The starting design was a 126-residue nanobody modelled against FhuC, the iron(3+)-hydroxamate import ATP-binding protein from Verrucomicrobiota, and it sat on this target mainly through CDR2 and CDR3.

Target sequence: MESSHDIFRLHEITVHYGARCALERVTAQIPCGGLVALVGPNGAGKSTLLKALLGWLPLTRGEVRLGDRHPSHLHPRLAYLPQRAEVEWDFPVSVREVVAQGRWPVRGYFGRLTAADWQRVDEALEELDLTAFGGEQIRRLSGGQQQRMFLARAVAQGADIFLLDEPFTGLDLAATAELLHLLHRWRGQGRTVIAAVHDLPLVRVHFAHALLLDTRLVAAGSVDAVLTDDNLAAAYRQRIPVLGARP

Starting design: QVQLVESGGGLVQAGGSLRLSCAASGLTSSIHNMAWFRRAPGKEREFVAAIEWIMLIIYYADSVKGRFTISRDHAKNTVSLQMNSLRPEDTAVYYCAAQRPGFLKNPFDPDDYDYWGQGTRVTVSA

Folding the sequences together gives this model.
């Protein structure tokens, strides 16, 4: 607790994409050291909030801080995994080479990775259960292993705050269970995971804290206090899926 | 110093396809991400697609997902944008851009890109 840096503090976060309001006056605190779910209907602003936490969006109003720092000045502790990441399967690169790229922002192209850098790479591979695959070409990995490879890169970078956009989407049952085991281990180690998740039953079982969004913050707190019938009715009212399209 | 040269623009009917290419030269080892941006008449530059130079994670704007494919040709230091099912609203000048390495580089923000090509014009007729 005292060695943890800080809670994300969101004050009046408002974001527009042109005329469309994606987030409207979101005020919340997001605890460090646990698993936090961002939930809500499609178009509710979950991905927008993740990008706001990264400092990637101009805010129409409000601010985001981690401790007393703005996101644009955050050191390498933050990592982001976008939803539906696509990979060029035929690109000739090994798993270990991909994970080692987490060290390149420190060293640059012509700098050699030090023994300490390679130790961090190998520790990240071990942590994500990828040591045996380090020499493999990335195209040989399953979707779950591919995702763990990108998480290993983030660990090699030195990140301990992970912003994951729909990380379970597209995983089979076994890969989902493996990722959840990893996230629970990270929680036990004091790492922070903030994930946009659409599967409410999964959130009820595995997450401790949630933010329920529908452009505005509907509720925030423990999962049990957030995922009530009244709150879900307020957030998910009358949404009609559009065939092949999504706002 | 990195130089970027786009090619492949032109006139195409709605529903058609076009392939843009961007050749990178110079100190290309100093590239982290490559991207395509576009500027329609009377509008600001907007993000289209990006690809991480070595790690190959790909990002798309929502308006082009499923229709456009960004790829890298490892052997030629080129990035391509395959544009299928083109619409009149895709009419724009398309720019290739590159980012230098850094922590938390924003792939979507044109102000985070260090090198830019001259642009190639794409016109989609009804």

Residues are numbered sequentially along each chain, not by an antibody scheme. In CDR2, E52 formed a salt bridge with target R153, residues 54 to 57 packed against the target, and I58 made a backbone hydrogen bond with target E86. In CDR3, F103 lay against target P76, P105, V106 and Q157, while L104, N106, P107 and F108 gathered around target W56. All structures here were computed, and every effect on binding was judged from a prediction model's assessment of the interface, not from measurement. Each mutant was compared with the best design up to that point, called the working design.

The first mutant combined I to K at position 58 with F to I at position 103 and was predicted to be neutral. K58 kept the backbone bond to target E86 and added a salt bridge with E88, whereas the smaller I103 reached only target H75 and P105. A gain may have offset a loss, and the starting design stayed in place.

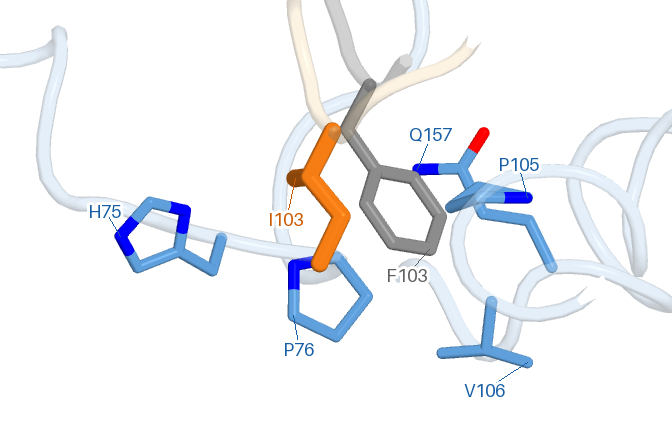
F to I at position 103, with the old side chain gray, the new one orange, and target H75, P76, P105, V106 and Q157 blue. These views use one predicted model apiece and draw its polar contacts as dashes; the text goes by what most predictions agree on, which may be fewer bonds.

Changing I to N at position 54 was also neutral in the prediction. Asparagine packed against target Q101 and W104 as isoleucine had, suggesting that this site tolerated a polar group. Elsewhere, binder K65 gained a salt bridge with target E86, and binder M55 lost touch with target V98.

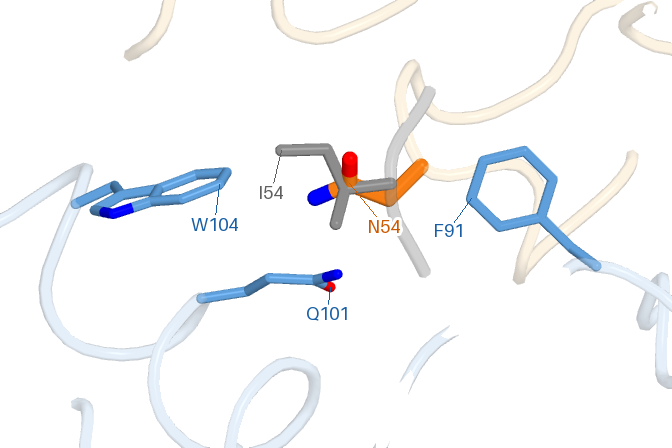
I to N at position 54, beside target F91, Q101 and W104.

The substitution of L to W at position 104 was predicted to be deleterious. Leucine had rested on target L78 while its backbone bonded to target W56. The mutant could not be placed reliably, perhaps because the indole was too bulky for that arrangement.

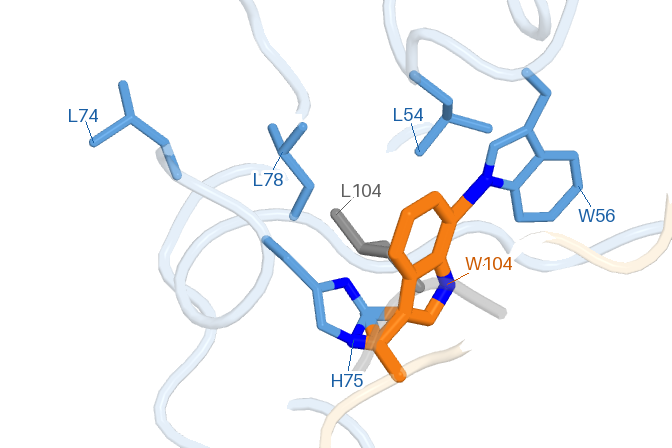
L to W at position 104, near target L54, W56 and L78.

For N to F at position 106, the predicted effect was deleterious. Asparagine had both packed against target W56 and hydrogen-bonded to its backbone. A phenyl ring cannot supply that bond, which may explain why no dependable binding arrangement emerged.

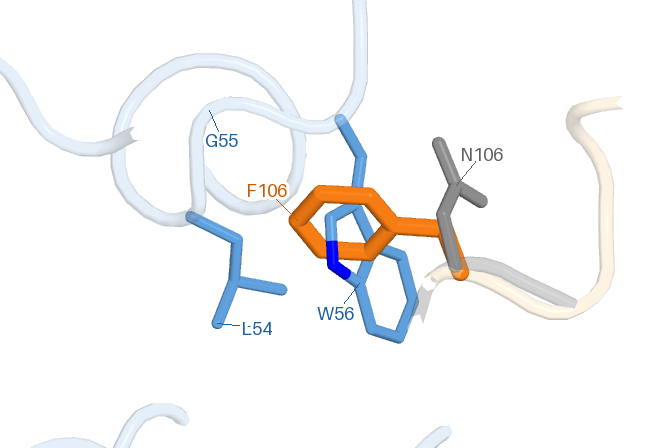
N to F at position 106, overlaid on the earlier pose with target L54, G55 and W56.

Pairing I to E at position 58 with N to Y at position 106 was predicted to be strongly deleterious, and left the binder's placement uncertain. An aromatic ring again replaced the amide that bonded to target W56, and the new glutamate may have been repelled by target E86 and E88. Their shares of the loss could not be separated.

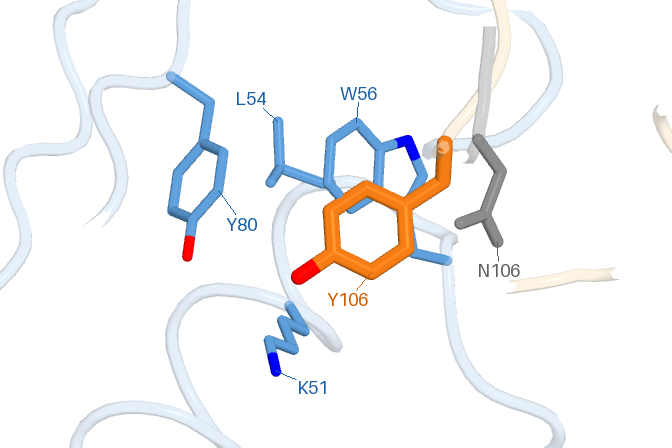
N to Y at position 106, overlaid on the earlier pose with target K51, L54, W56 and Y80.

A mutant carrying F to W at position 103 and K to M at position 105 was predicted to be neutral. Tryptophan retained the contacts of phenylalanine and added target H75, consistent with a patch that accepts a broad aromatic face. Binder residue 105 only grazed target W56 with either side chain.

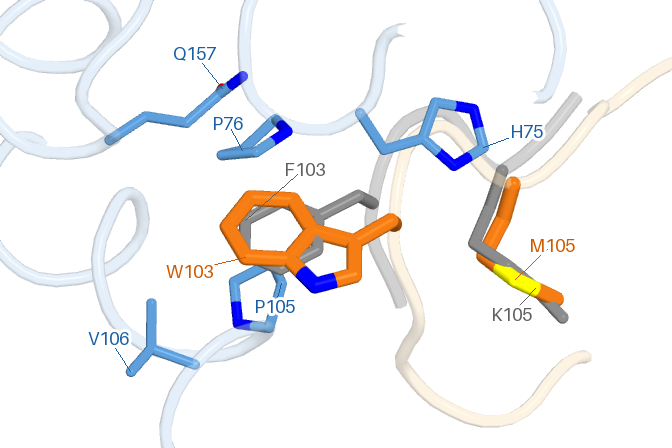
F to W at position 103 and K to M at position 105, with target H75, P76, P105, V106 and Q157.

The change of M to A at position 55 was predicted to be beneficial, and this mutant became the working design. Methionine had packed against target V98, Q101, F150 and R153. Alanine gave up that packing but made a backbone hydrogen bond to Q101, and binder L104 gained packing against target W56. The shorter side chain may have let the loop settle more comfortably.

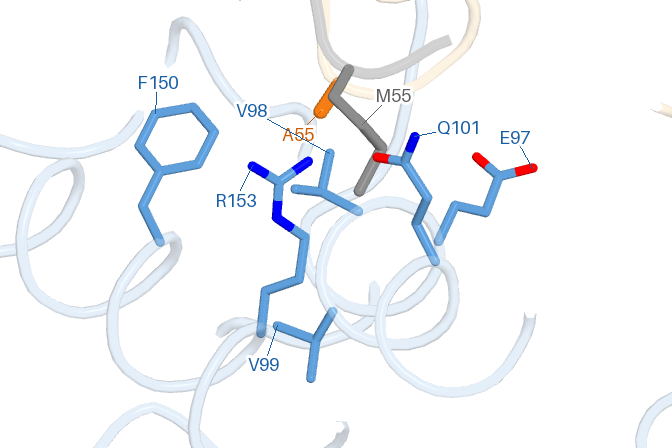
M to A at position 55, among target V98, Q101, F150 and R153.

On this background, L to W at position 56 with R to F at position 100 was predicted to be deleterious. The new tryptophan still contacted target E88 and F91, but lacked the backbone bond to E88 that leucine made in the working design. F100 did not maintain arginine's contact with target Y109. Either loss could have contributed.

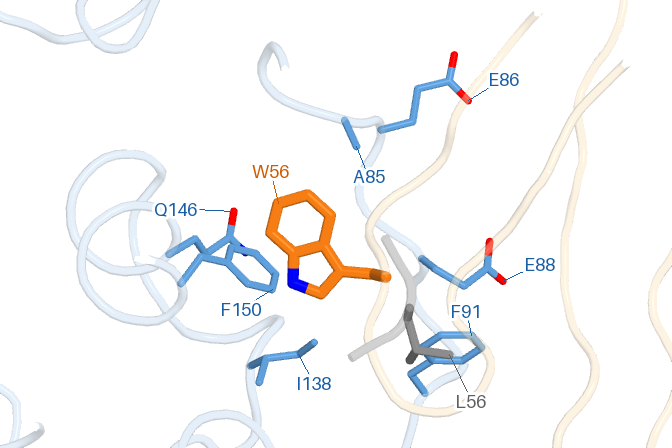
L to W at position 56, near target E86, E88 and F91.

Together, A to L at position 55 and F to D at position 103 were computed to be strongly deleterious. No reliable complex was obtained, so the cause could only be inferred: leucine restored bulk where trimming had helped, and aspartate brought a charge to the largely nonpolar patch around target P76, P105 and V106.

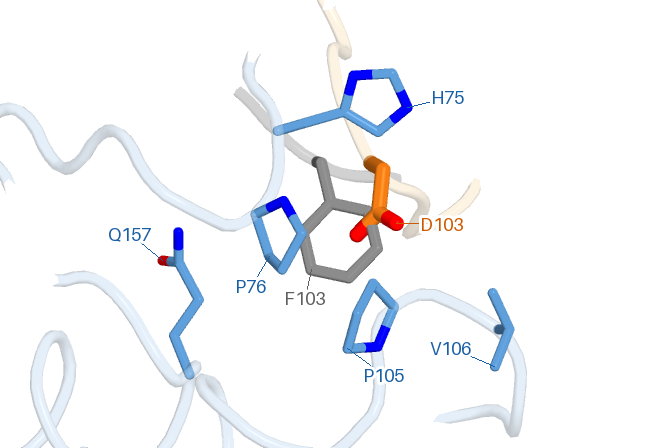
F to D at position 103, with target P76, P105 and V106.

The combination of F to I at position 103 and N to L at position 106 was predicted to be strongly deleterious, and the binder found no well-defined position. Because I103 had been tolerated in the first mutant, suspicion fell mainly on L106, which resembles asparagine in size but whose side chain cannot bond to the backbone of target W56.

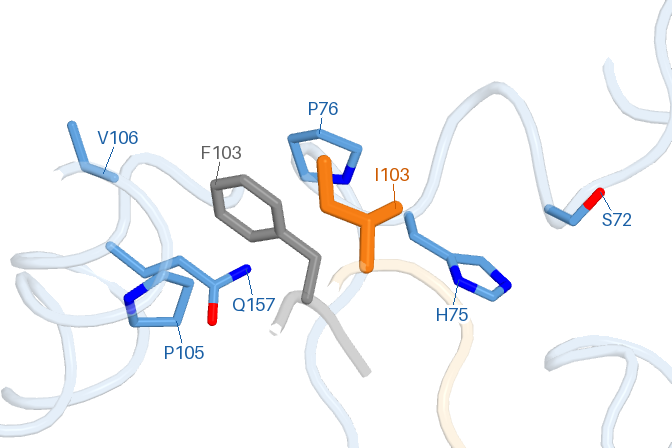
F to I at position 103, overlaid on the earlier pose with target H75, P76, P105 and V106.

With A to W at position 55 and P to K at position 107, the prediction was again strongly deleterious. The mutant's contacts could not be assigned with confidence. Tryptophan may have crowded the site by target Q101, while lysine removed a proline that lay against target W56 and probably stiffened CDR3.

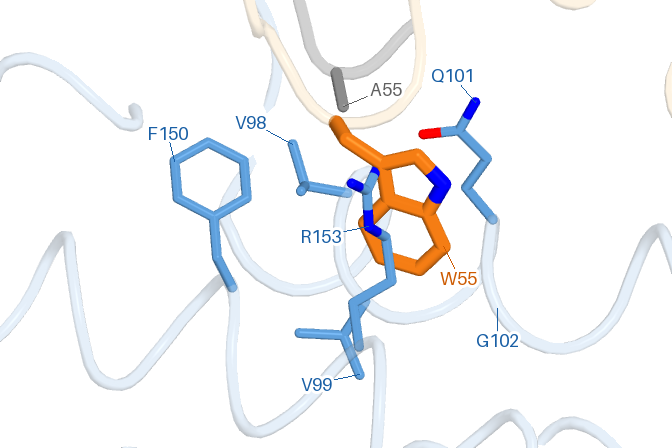
A to W at position 55, overlaid on the earlier pose with target V98, Q101, F150 and R153.

Introducing G to D at position 102 and P to S at position 107 was predicted to be strongly deleterious, with no trustworthy pose. Glycine had scarcely contacted target P105, but may have permitted a turn that aspartate disfavors. The proline beside target W56 was lost again, although never as a lone substitution.

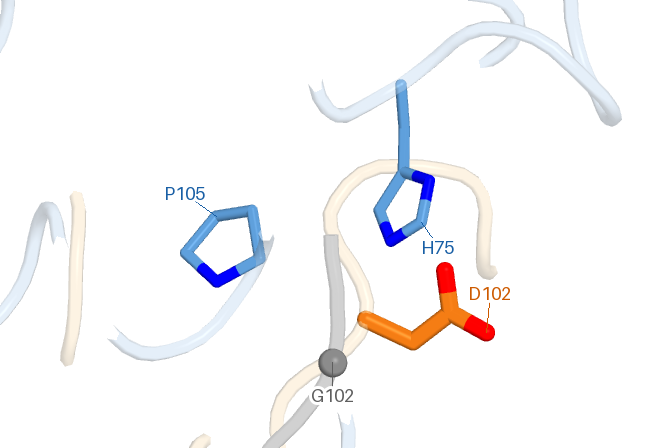
G to D at position 102, beside target H75 and P105.

The mutant with I to M at position 51 and E to L at position 52 was predicted to be strongly deleterious and could not be positioned with confidence. I51 had only brushed target E88, whereas E52 had paired with target R153. Loss of that salt bridge was the likelier cause, though it was not isolated.

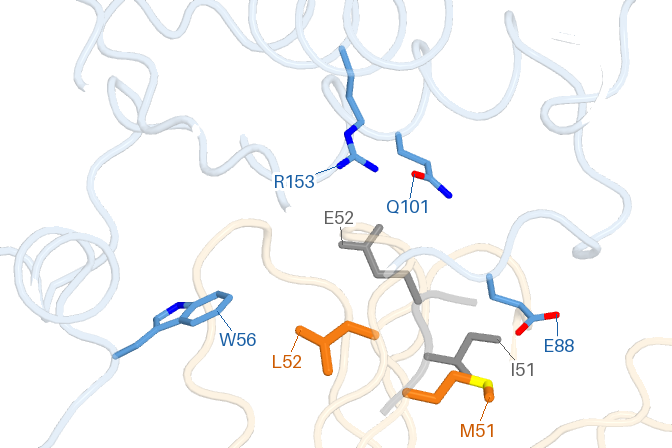
I to M at position 51 and E to L at position 52, with target E88 and R153.

Combining I to T at position 58 with R to G at position 100 was predicted to be neutral, and neither was retained. Threonine preserved the backbone pairing with target E86 and added a hydrogen bond to the same backbone. Glycine lost the contact with target Y109 at no apparent net cost, hinting that the earlier mutant at positions 56 and 100 had suffered more from its tryptophan.

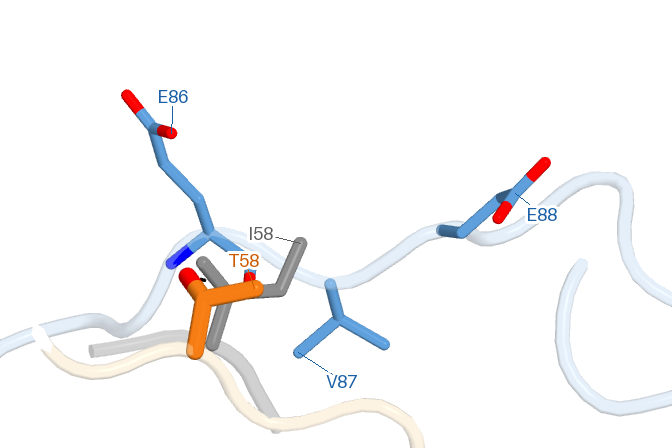
I to T at position 58, alongside target E86, V87 and E88.

The pair L to D at position 27 and L to G at position 56 was predicted to be beneficial, and both entered the working design. In CDR1, D27 kept contact with target F110 but not Y109. G56 gave up packing against target E88 and F91 while preserving the backbone bond to E88, and binder A55 gained contact with target F150. A slimmer CDR2 may have fitted better, but neither substitution was tested alone.

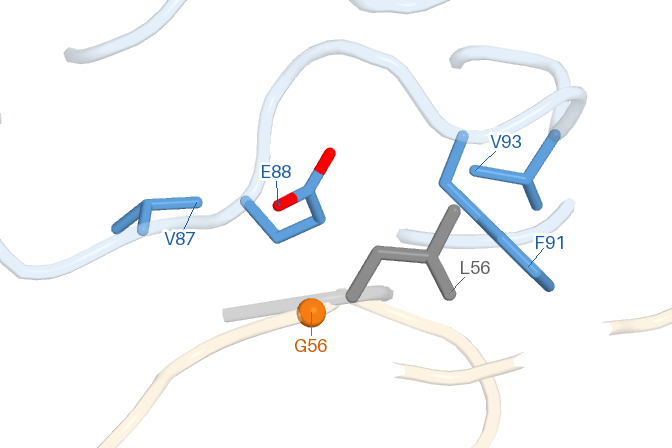
L to G at position 56, near target V87, E88, F91 and V93.

Substituting I to L at position 54 and A to P at position 55 was predicted to be deleterious. Leucine kept the contacts with target Q101 and W104. Whereas alanine had by then packed against target V98 and F150, proline met F91 and V93 and made a backbone bond to Q101. Binder I51 and R72 gained contacts with target E88, but G56 lost its backbone pairing with that residue, suggesting that the rigid proline had distorted the loop.

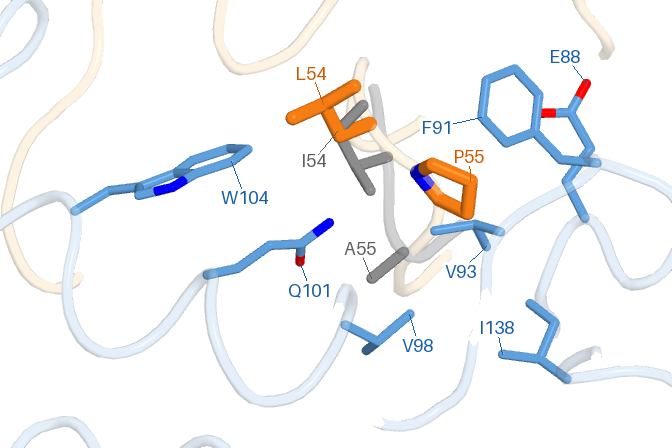
I to L at position 54 and A to P at position 55, with target E88, F91, V93, Q101 and W104.

A mutant bearing D to L at position 27 and I to V at position 57 was predicted to be beneficial and became the working design. Valine packed against target P82 and F150 just as isoleucine had, while the restored L27 made no consistent contact in place of aspartate's with target F110. Nearby, binder G26 gained a backbone bond to target Y109, binder I31 packed against that tyrosine, and target W104 exchanged its contact with binder I54 for one with S30. The substituted residues' own contacts did not explain the gain, which may have reflected a shift in CDR1.

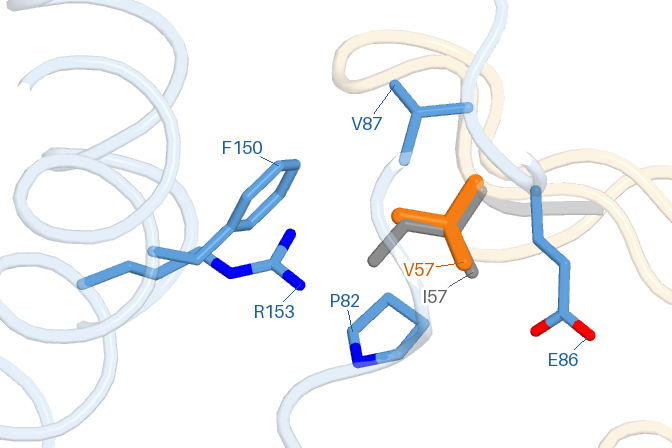
I to V at position 57, with target P82, F150 and R153.

This design was the best of the series, with a confidently modelled interface and predicted binding far better than at the start. Since position 27 had reverted, it differed only by M to A at position 55, L to G at position 56 and I to V at position 57.

Final design: QVQLVESGGGLVQAGGSLRLSCAASGLTSSIHNMAWFRRAPGKEREFVAAIEWIAGVIYYADSVKGRFTISRDHAKNTVSLQMNSLRPEDTAVYYCAAQRPGFLKNPFDPDDYDYWGQGTRVTVSA

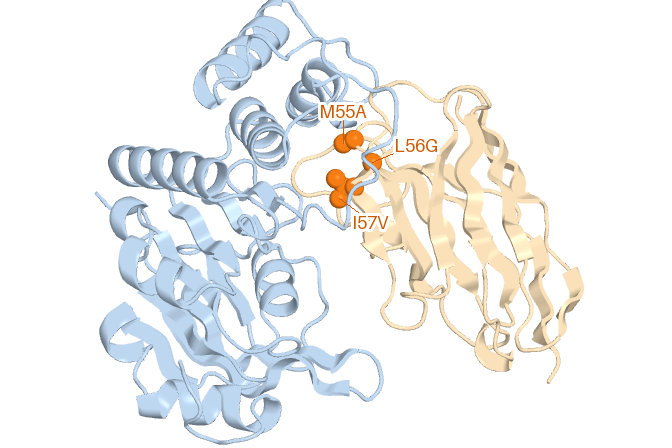
The final complex, with the target pale blue, the binder pale orange and the side chains that differ from the start as orange spheres.

Overall, the predictions favored a compact CDR2, with small residues at positions 55 to 57, backbone bonds from positions 56 and 58 to target E88 and E86, and glutamate at position 52 facing target R153. In CDR3 they favored an aromatic or other hydrophobic residue at position 103, leucine at 104, a hydrogen-bonding asparagine at 106 and probably proline at 107, the last three engaging target W56. Binder positions 54, 58, 100 and 105 tolerated some variation. The predictions disfavored tryptophan at 104 and loss of the amide at 106. On the weaker evidence of paired substitutions, they also argued against bulk at 55 or 56, proline at 55, aspartate at 102 or 103, and removal of the charge at 52.